A binder for this site had to reconcile two kinds of chemistry: nonpolar side chains that favor burial, and charged neighbors that are costly to pull out of water unless they find a partner. The target was the large ribosomal subunit protein bL20 of Erythrobacter litoralis. No experiment stood behind the structures or outcomes described here; all were predictions.

Target sequence: MPRIKRGVTTRQKHKRLLDQAKGYRGRRKNTIRIARQAVEKAGQYAYRDRKVKKRSFRALWIQRINAAVRAEGLTYSQFMHGVKLAGIELDRKVMADLAMNEEAAFKSVIDQAKAALPA

Starting binder, a 94-residue minibinder with three helices: GKSREELEEEIEELLIQWEDLIIAQYRRALEVRGNKELSRRIYSQAKSAEAHLDNYERIRKKVEAGELTKPKIQLVIAFMQAILARFQRKFNQN

Co-folded model of the target and the binder:
Amino acid sequence: MPRIKRGVTTRQKHKRLLDQAKGYRGRRKNTIRIARQAVEKAGQYAYRDRKVKKRSFRALWIQRINAAVRAEGLTYSQFMHGVKLAGIELDRKVMADLAMNEEAAFKSVIDQAKAALPA
Amino acid sequence: GKSREELEEEIEELLIQWEDLIIAQYRRALEVRGNKELSRRIYSQAKSAEAHLDNYERIRKKVEAGELTKPKIQLVIAFMQAILARFQRKFNQN
């Protein structure tokens, strides 16, 4: 008889896969940091021409999120409440980036937030 | 539908793909450093991608802790896939 119980053996294999991935990804995170730092040192991108605009970007993020959600019939506050109720764990910076650069993906976030709001 | 274990494994596989993309793009920005405009554009896009990766890693921890339902996990996976494809297209335009 094949022993293909989907819960028992799969659970142990699952844990081992996740443990292996965790170690691999820790090494990859260090590799990212080293590569980024090499670029920054070589190009002197150490935030010189970007540091001035950094202080105003929170308002810009909110403005961009607000514009996208208003087109779908929500205020910013309603949207953020719906995001919380839906358990959507994307932070504001990521959501602003989606609103600017990935309209279809952000519309899916809006739809999920709308569905979570009380009628 | 997919089991919770399958969804968790998908997240790990996607995180590796995100990391590989980001590493490759930082290395390319270094390789093309003689072209300052191009190198700066690739660097900026790679930094933006890294911000997404940081958020997804925080989400992965919540998934591991059992704090998200399967529909929420599926939503995150869909976003990770769609946005990864978008960054790939941006990098291909460079």

Each mutant was built on, and compared with, the best design so far, called the reference.

A51Y, in helix 2, ranked about level with the starting design, which remained the reference. Alanine and tyrosine both rested against the target's Lys93, so the larger ring found no new partner.

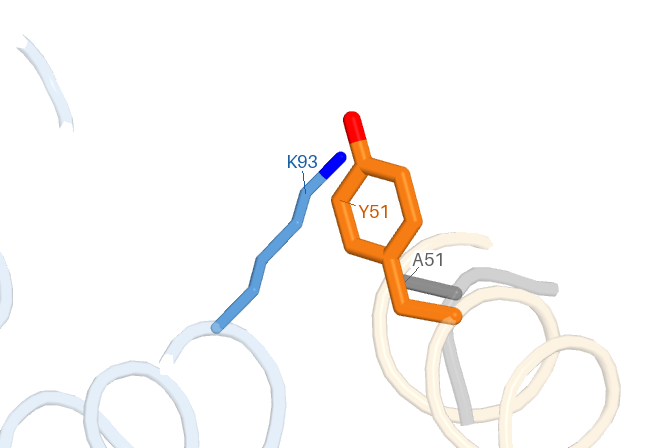
A51Y beside target Lys93, with the old side chain gray, the new one orange and target residues blue. Throughout, dashed lines are the polar contacts of just the one model drawn; the description keeps to bonds found in a majority of the models.

E5A+K47R+R86M left predicted affinity essentially unchanged and was not kept. The binder's Ala5 still touched target His14. Arg47, in helix 2, formed a salt bridge with target Glu40 but approached the target's Arg36, so attraction and repulsion may have cancelled. In helix 3, Met86 lay against target Glu102 and Ala105, where arginine had made only glancing contact.

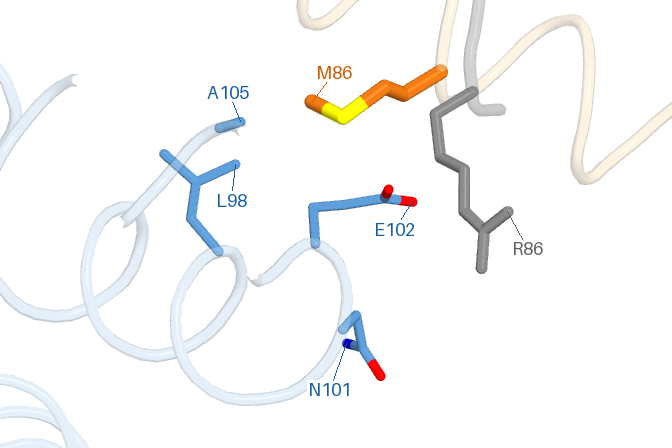
R86M with target Leu98, Asn101, Glu102 and Ala105.

With E8L, predicted affinity rose sharply, and this mutant became the reference. The helix 1 glutamate had hydrogen-bonded to target His14; leucine instead settled against target Leu18. Pairing two leucines probably buried nonpolar surface without the cost of stripping water from a carboxylate, which a hydrogen bond does not always repay.

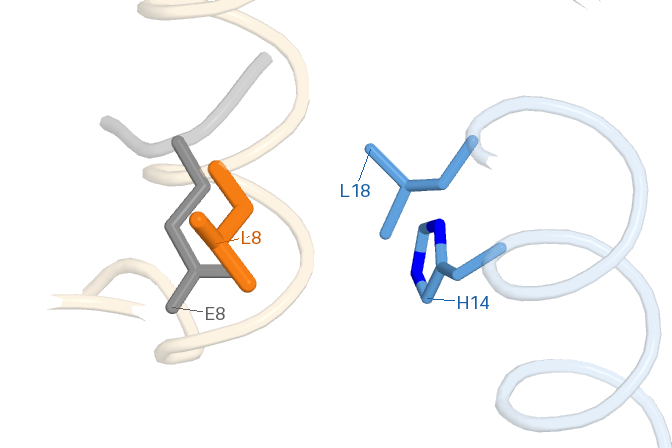
E8L with target His14 and Leu18.

S48A+N55Q+K90L ranked far lower and was discarded. Ala48 gave up a hydrogen bond to target Asp97, and Leu90 in the binder a salt bridge to target Glu102. In helix 2, Asn55 had hydrogen-bonded to the target backbone at Glu89 and Asp91, whereas the longer glutamine kept only the Glu89 bond. Any of these polar losses could have contributed.

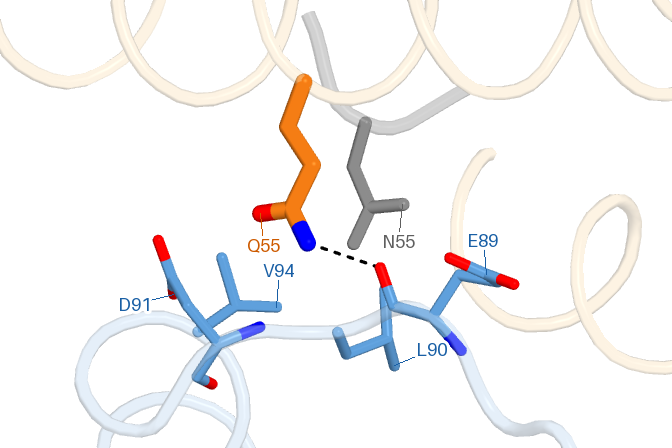
N55Q with target Glu89, Leu90, Asp91 and Val94.

For L15Q+R33L+Y43L, predicted affinity fell steeply, and the reference stood. Leucine at binder position 43 still touched target Val39 and Tyr45 but could not replace tyrosine's hydrogen bond to target Glu40. Gln15 put a polar group where leucine had lain along target Arg25, while binder loop residue 33 stayed peripheral. The first two changes seemed likelier causes, though neither was isolated.

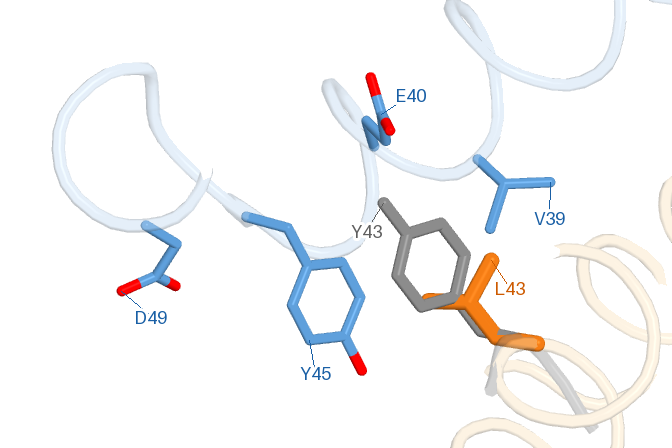
Y43L with target Val39, Glu40, Tyr45 and Asp49.

E9H+E19D+N55L ranked far lower and was dropped. In helix 1, His9 reached target Leu17 and Leu18, and the shortened Asp19 kept its salt bridge to target Arg25 but no longer packed against it. The binder's Leu55, lacking a side-chain amide, lost the hydrogen bonds to the target backbone, a plausible part of the decline.

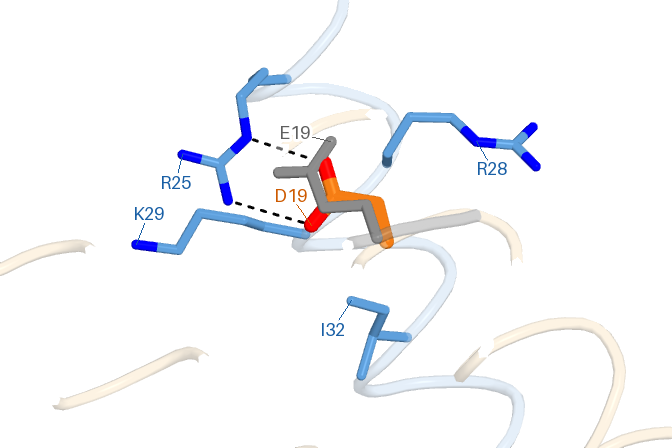
E19D with target Arg25, Arg28, Lys29 and Ile32.

I16G made no appreciable difference to predicted affinity and was not adopted. Removing this helix 1 side chain erased its packing against target Tyr24 and Arg25, and the binder's Glu19 lost its salt bridge to that arginine. These contacts were apparently dispensable, or offset by new ones such as a salt bridge from binder Asp54 to target Lys29.

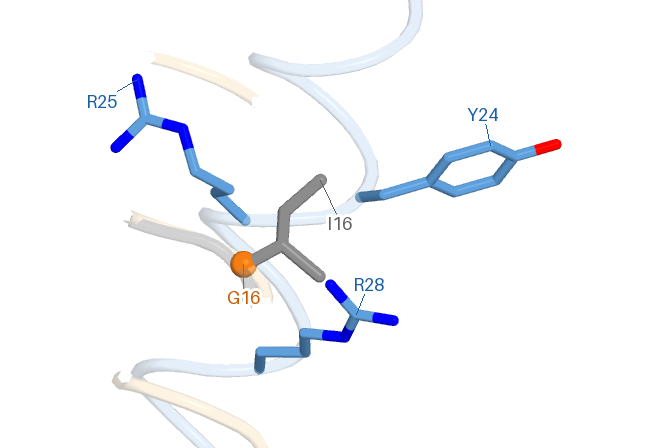
I16G with target Tyr24, Arg25 and Arg28.

R27A+I59T+R86Y ranked higher and became the reference. The binder shifted on the target. Its Tyr86 lay against target Val94 and Asp97, replacing arginine's salt bridge to target Glu102, and Thr59 exchanged packing on target Glu89 for a hydrogen bond to the backbone of target Gly87. Ala27 surrendered only a marginal contact. A ring against valine and a hydroxyl beside a loop backbone both made chemical sense, but the credit could not be divided.

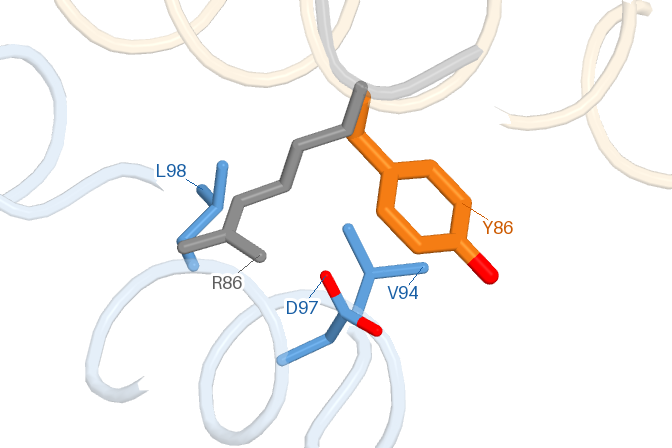
R86Y with target Val94, Asp97 and Leu98, the old binder laid onto the new pose.

Predicted affinity decreased with E9Q+L15Y+R60T, which was set aside. The binder's Gln9 lost glutamate's hydrogen bond to target His14, while Tyr15 stayed against target Arg25. Thr60 removed a positive charge near target Lys22 and Arg25, but any relief was apparently outweighed, perhaps because the binder's Ile16 and Glu19 also let go of that arginine.

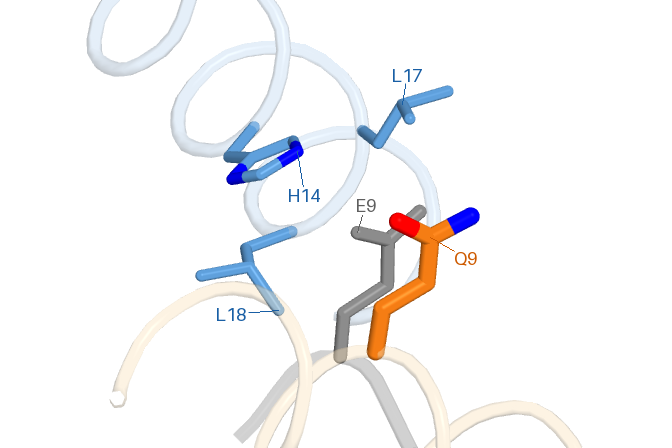
E9Q with target His14, Leu17 and Leu18.

E5A+F79Y+Y86M ranked lower, leaving the reference in place. The binder's Phe79, in helix 3, had nestled among the target's Phe79, Val83, Ile88, Leu90, Met95 and Val109. In a shifted pose, tyrosine kept only Ile88 and Val109 from that pocket and hydrogen-bonded to target Gln112, suggesting that its hydroxyl resisted burial. However, Ala5 also lost a salt bridge to target Arg11, and Met86 left target Val94 and Asp97 for Ala105.

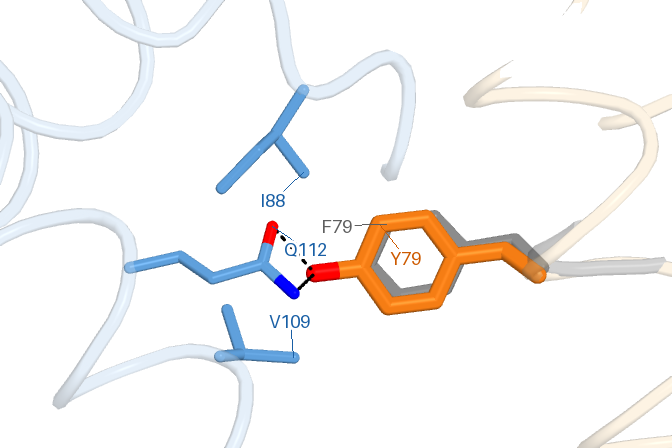
F79Y with target Ile88, Val109 and Gln112, the old binder laid onto the new pose.

L30Y+N55R+Y86L brought a large fall in predicted affinity and was rejected. The binder's Tyr30 added contact with target Ala42, and its Leu86 traded target Val94 for Leu98 and Glu102. Arg55 still touched target Glu89 but lost asparagine's hydrogen bonds to the backbone there and at Gly87. Binder His52 also parted from target Asp91, so a loosened hold on this loop may have mattered.

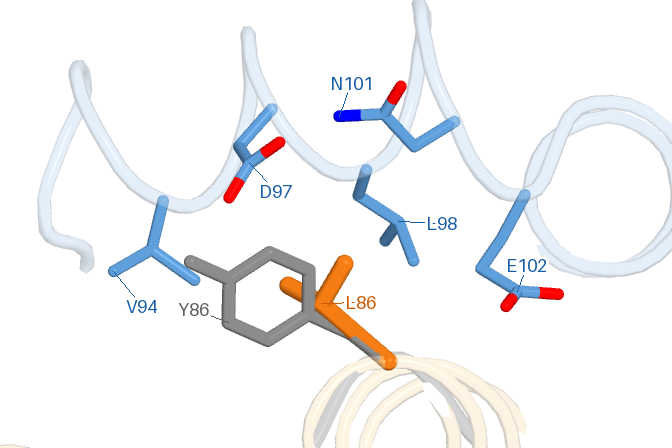
Y86L with target Val94, Asp97, Leu98, Asn101 and Glu102.

A29I+H52W+A82L ranked far lower and was not retained. In helix 2, Trp52 spread across target Ile88, Asp91, Val94 and Met95 but forfeited histidine's hydrogen bond to Asp91. Binder Ile29 added target Gln44 to its Val39 contact, and Leu82 remained on target Ala105. All three side chains grew, so crowding was one possible explanation.

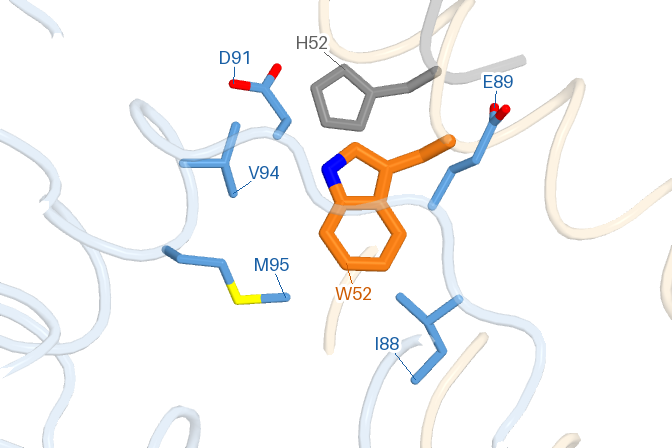
H52W with target Ile88, Glu89, Asp91, Val94 and Met95.

With E12D, predicted affinity held steady, and so did the reference. The helix 1 glutamate had touched target Leu18 and Ala21 and formed a salt bridge with target Arg25. The shorter aspartate scarcely reached them, suggesting that these contacts contributed little on balance.

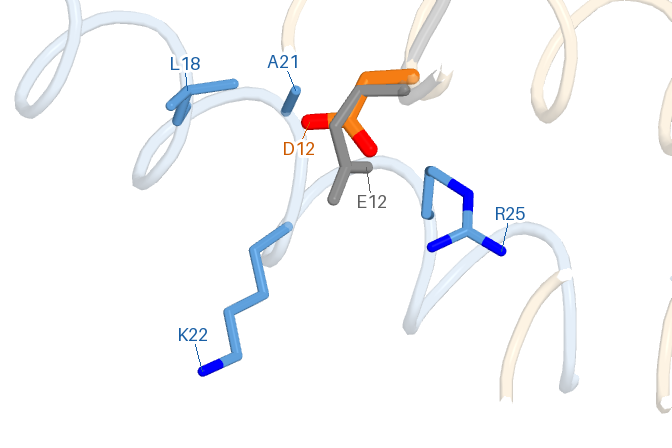
E12D with target Leu18, Ala21, Lys22 and Arg25.

Predicted affinity decreased greatly for L8E+K36N+R40A, which was discarded. Binder position 8 returned from target Leu18 to His14, undoing a substitution that had helped on its own. In helix 2, Ala40 touched target Ala46 but lost arginine's contacts with target Tyr45 and its salt bridge to Asp49, possibly adding to the cost. The binder's Asn36 only grazed the target.

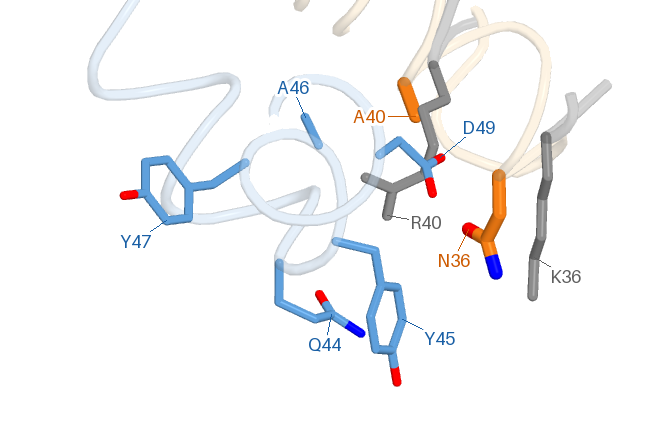
R40A and K36N with target Gln44, Tyr45, Ala46, Tyr47 and Asp49.

I22F+E64Y+V76F ranked far lower and went no further. In the reference, binder Ile22 and Val76 had rested on target Ile32 and Ile88 respectively, and Glu64 had paired with target Lys22. The aromatic replacements may have been too bulky, but the mutant could not be placed reliably on the target, leaving no new contacts to interpret.

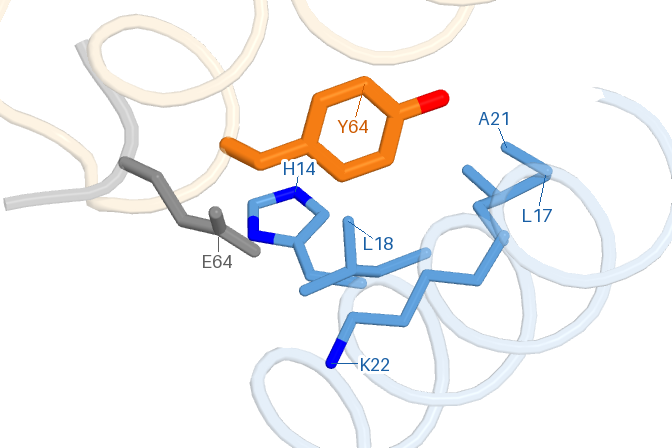
E64Y with target His14, Leu17, Leu18, Ala21 and Lys22.

For K36P+N55R+Q74N, predicted affinity fell, and the reference was kept. The binder's Arg55 preserved the backbone hydrogen bond at target Gly87 but not at Glu89. Binder positions 36 and 74 had little target contact before or after, although proline may have disturbed helix 2, whose Arg40 lost its polar links to target Tyr45 and Asp49.

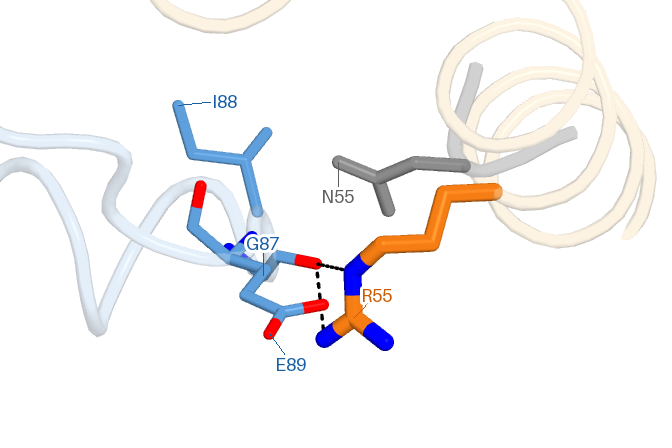
N55R with target Gly87, Ile88 and Glu89.

K72Q ranked slightly higher and became the reference. Early in helix 3, glutamine kept lysine's contact with target Leu85 and added target Ala116, while binder Pro71 moved to target Ala115. A neutral side chain perhaps suited this nonpolar patch better. Elsewhere, the salt bridge from binder Arg40 to target Asp49 disappeared.

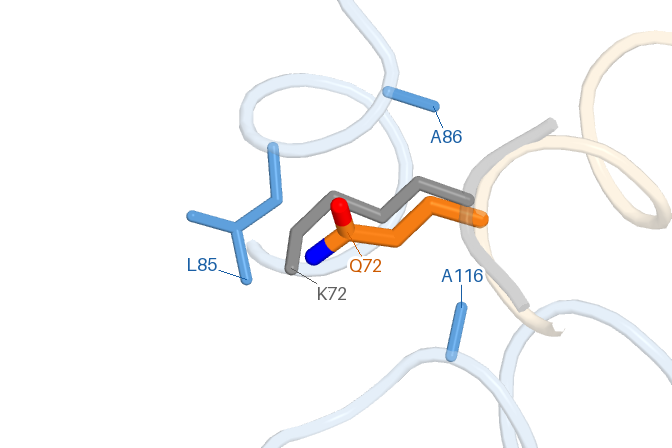
K72Q with target Leu85, Ala86 and Ala116.

The best design overall carried E8L+R27A+I59T+K72Q+R86Y. It ranked far higher than the start, and its interface was predicted with confidence.

Final sequence: GKSREELLEEIEELLIQWEDLIIAQYARALEVRGNKELSRRIYSQAKSAEAHLDNYERTRKKVEAGELTKPQIQLVIAFMQAILAYFQRKFNQN

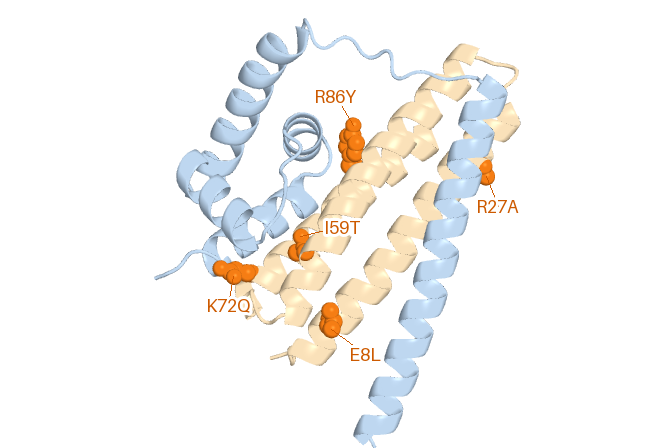
The final complex, with the target pale blue, the binder pale orange and side chains that differ from the start as orange spheres.

Taken together, the predictions favored nonpolar side chains fitted to the target's nonpolar patches. The clearest case was leucine at binder position 8, which met target Leu18 when introduced, although that contact was not evident in the final model. Binder Ile22, Ile23, Tyr26 and Leu30 covered the target surface from Ile32 to Val39, and binder Phe79 filled the pocket around target Ile88 and Val109. Tyrosine at binder position 86 was supported only in combination, and neutral glutamine at 72 only modestly.

Along the target loop from Gly87 to Asp91, the favored designs used compact hydrogen-bonding residues: the binder's His52, Asn55 and Thr59. Every mutant replacing Asn55 ranked lower, though none changed it alone. Binder Tyr43 offered a hydrogen bond to target Glu40, and acidic residues at binder positions 19, 20, 50 and 57 met the target's arginines, while positions 12, 16 and 51 each tolerated the substitution tried. On the evidence of combined substitutions, the predictions argued against removing the hydrogen-bonding groups at 43, 52 and 55, adding a hydroxyl at 79, or enlarging several already packed side chains at once.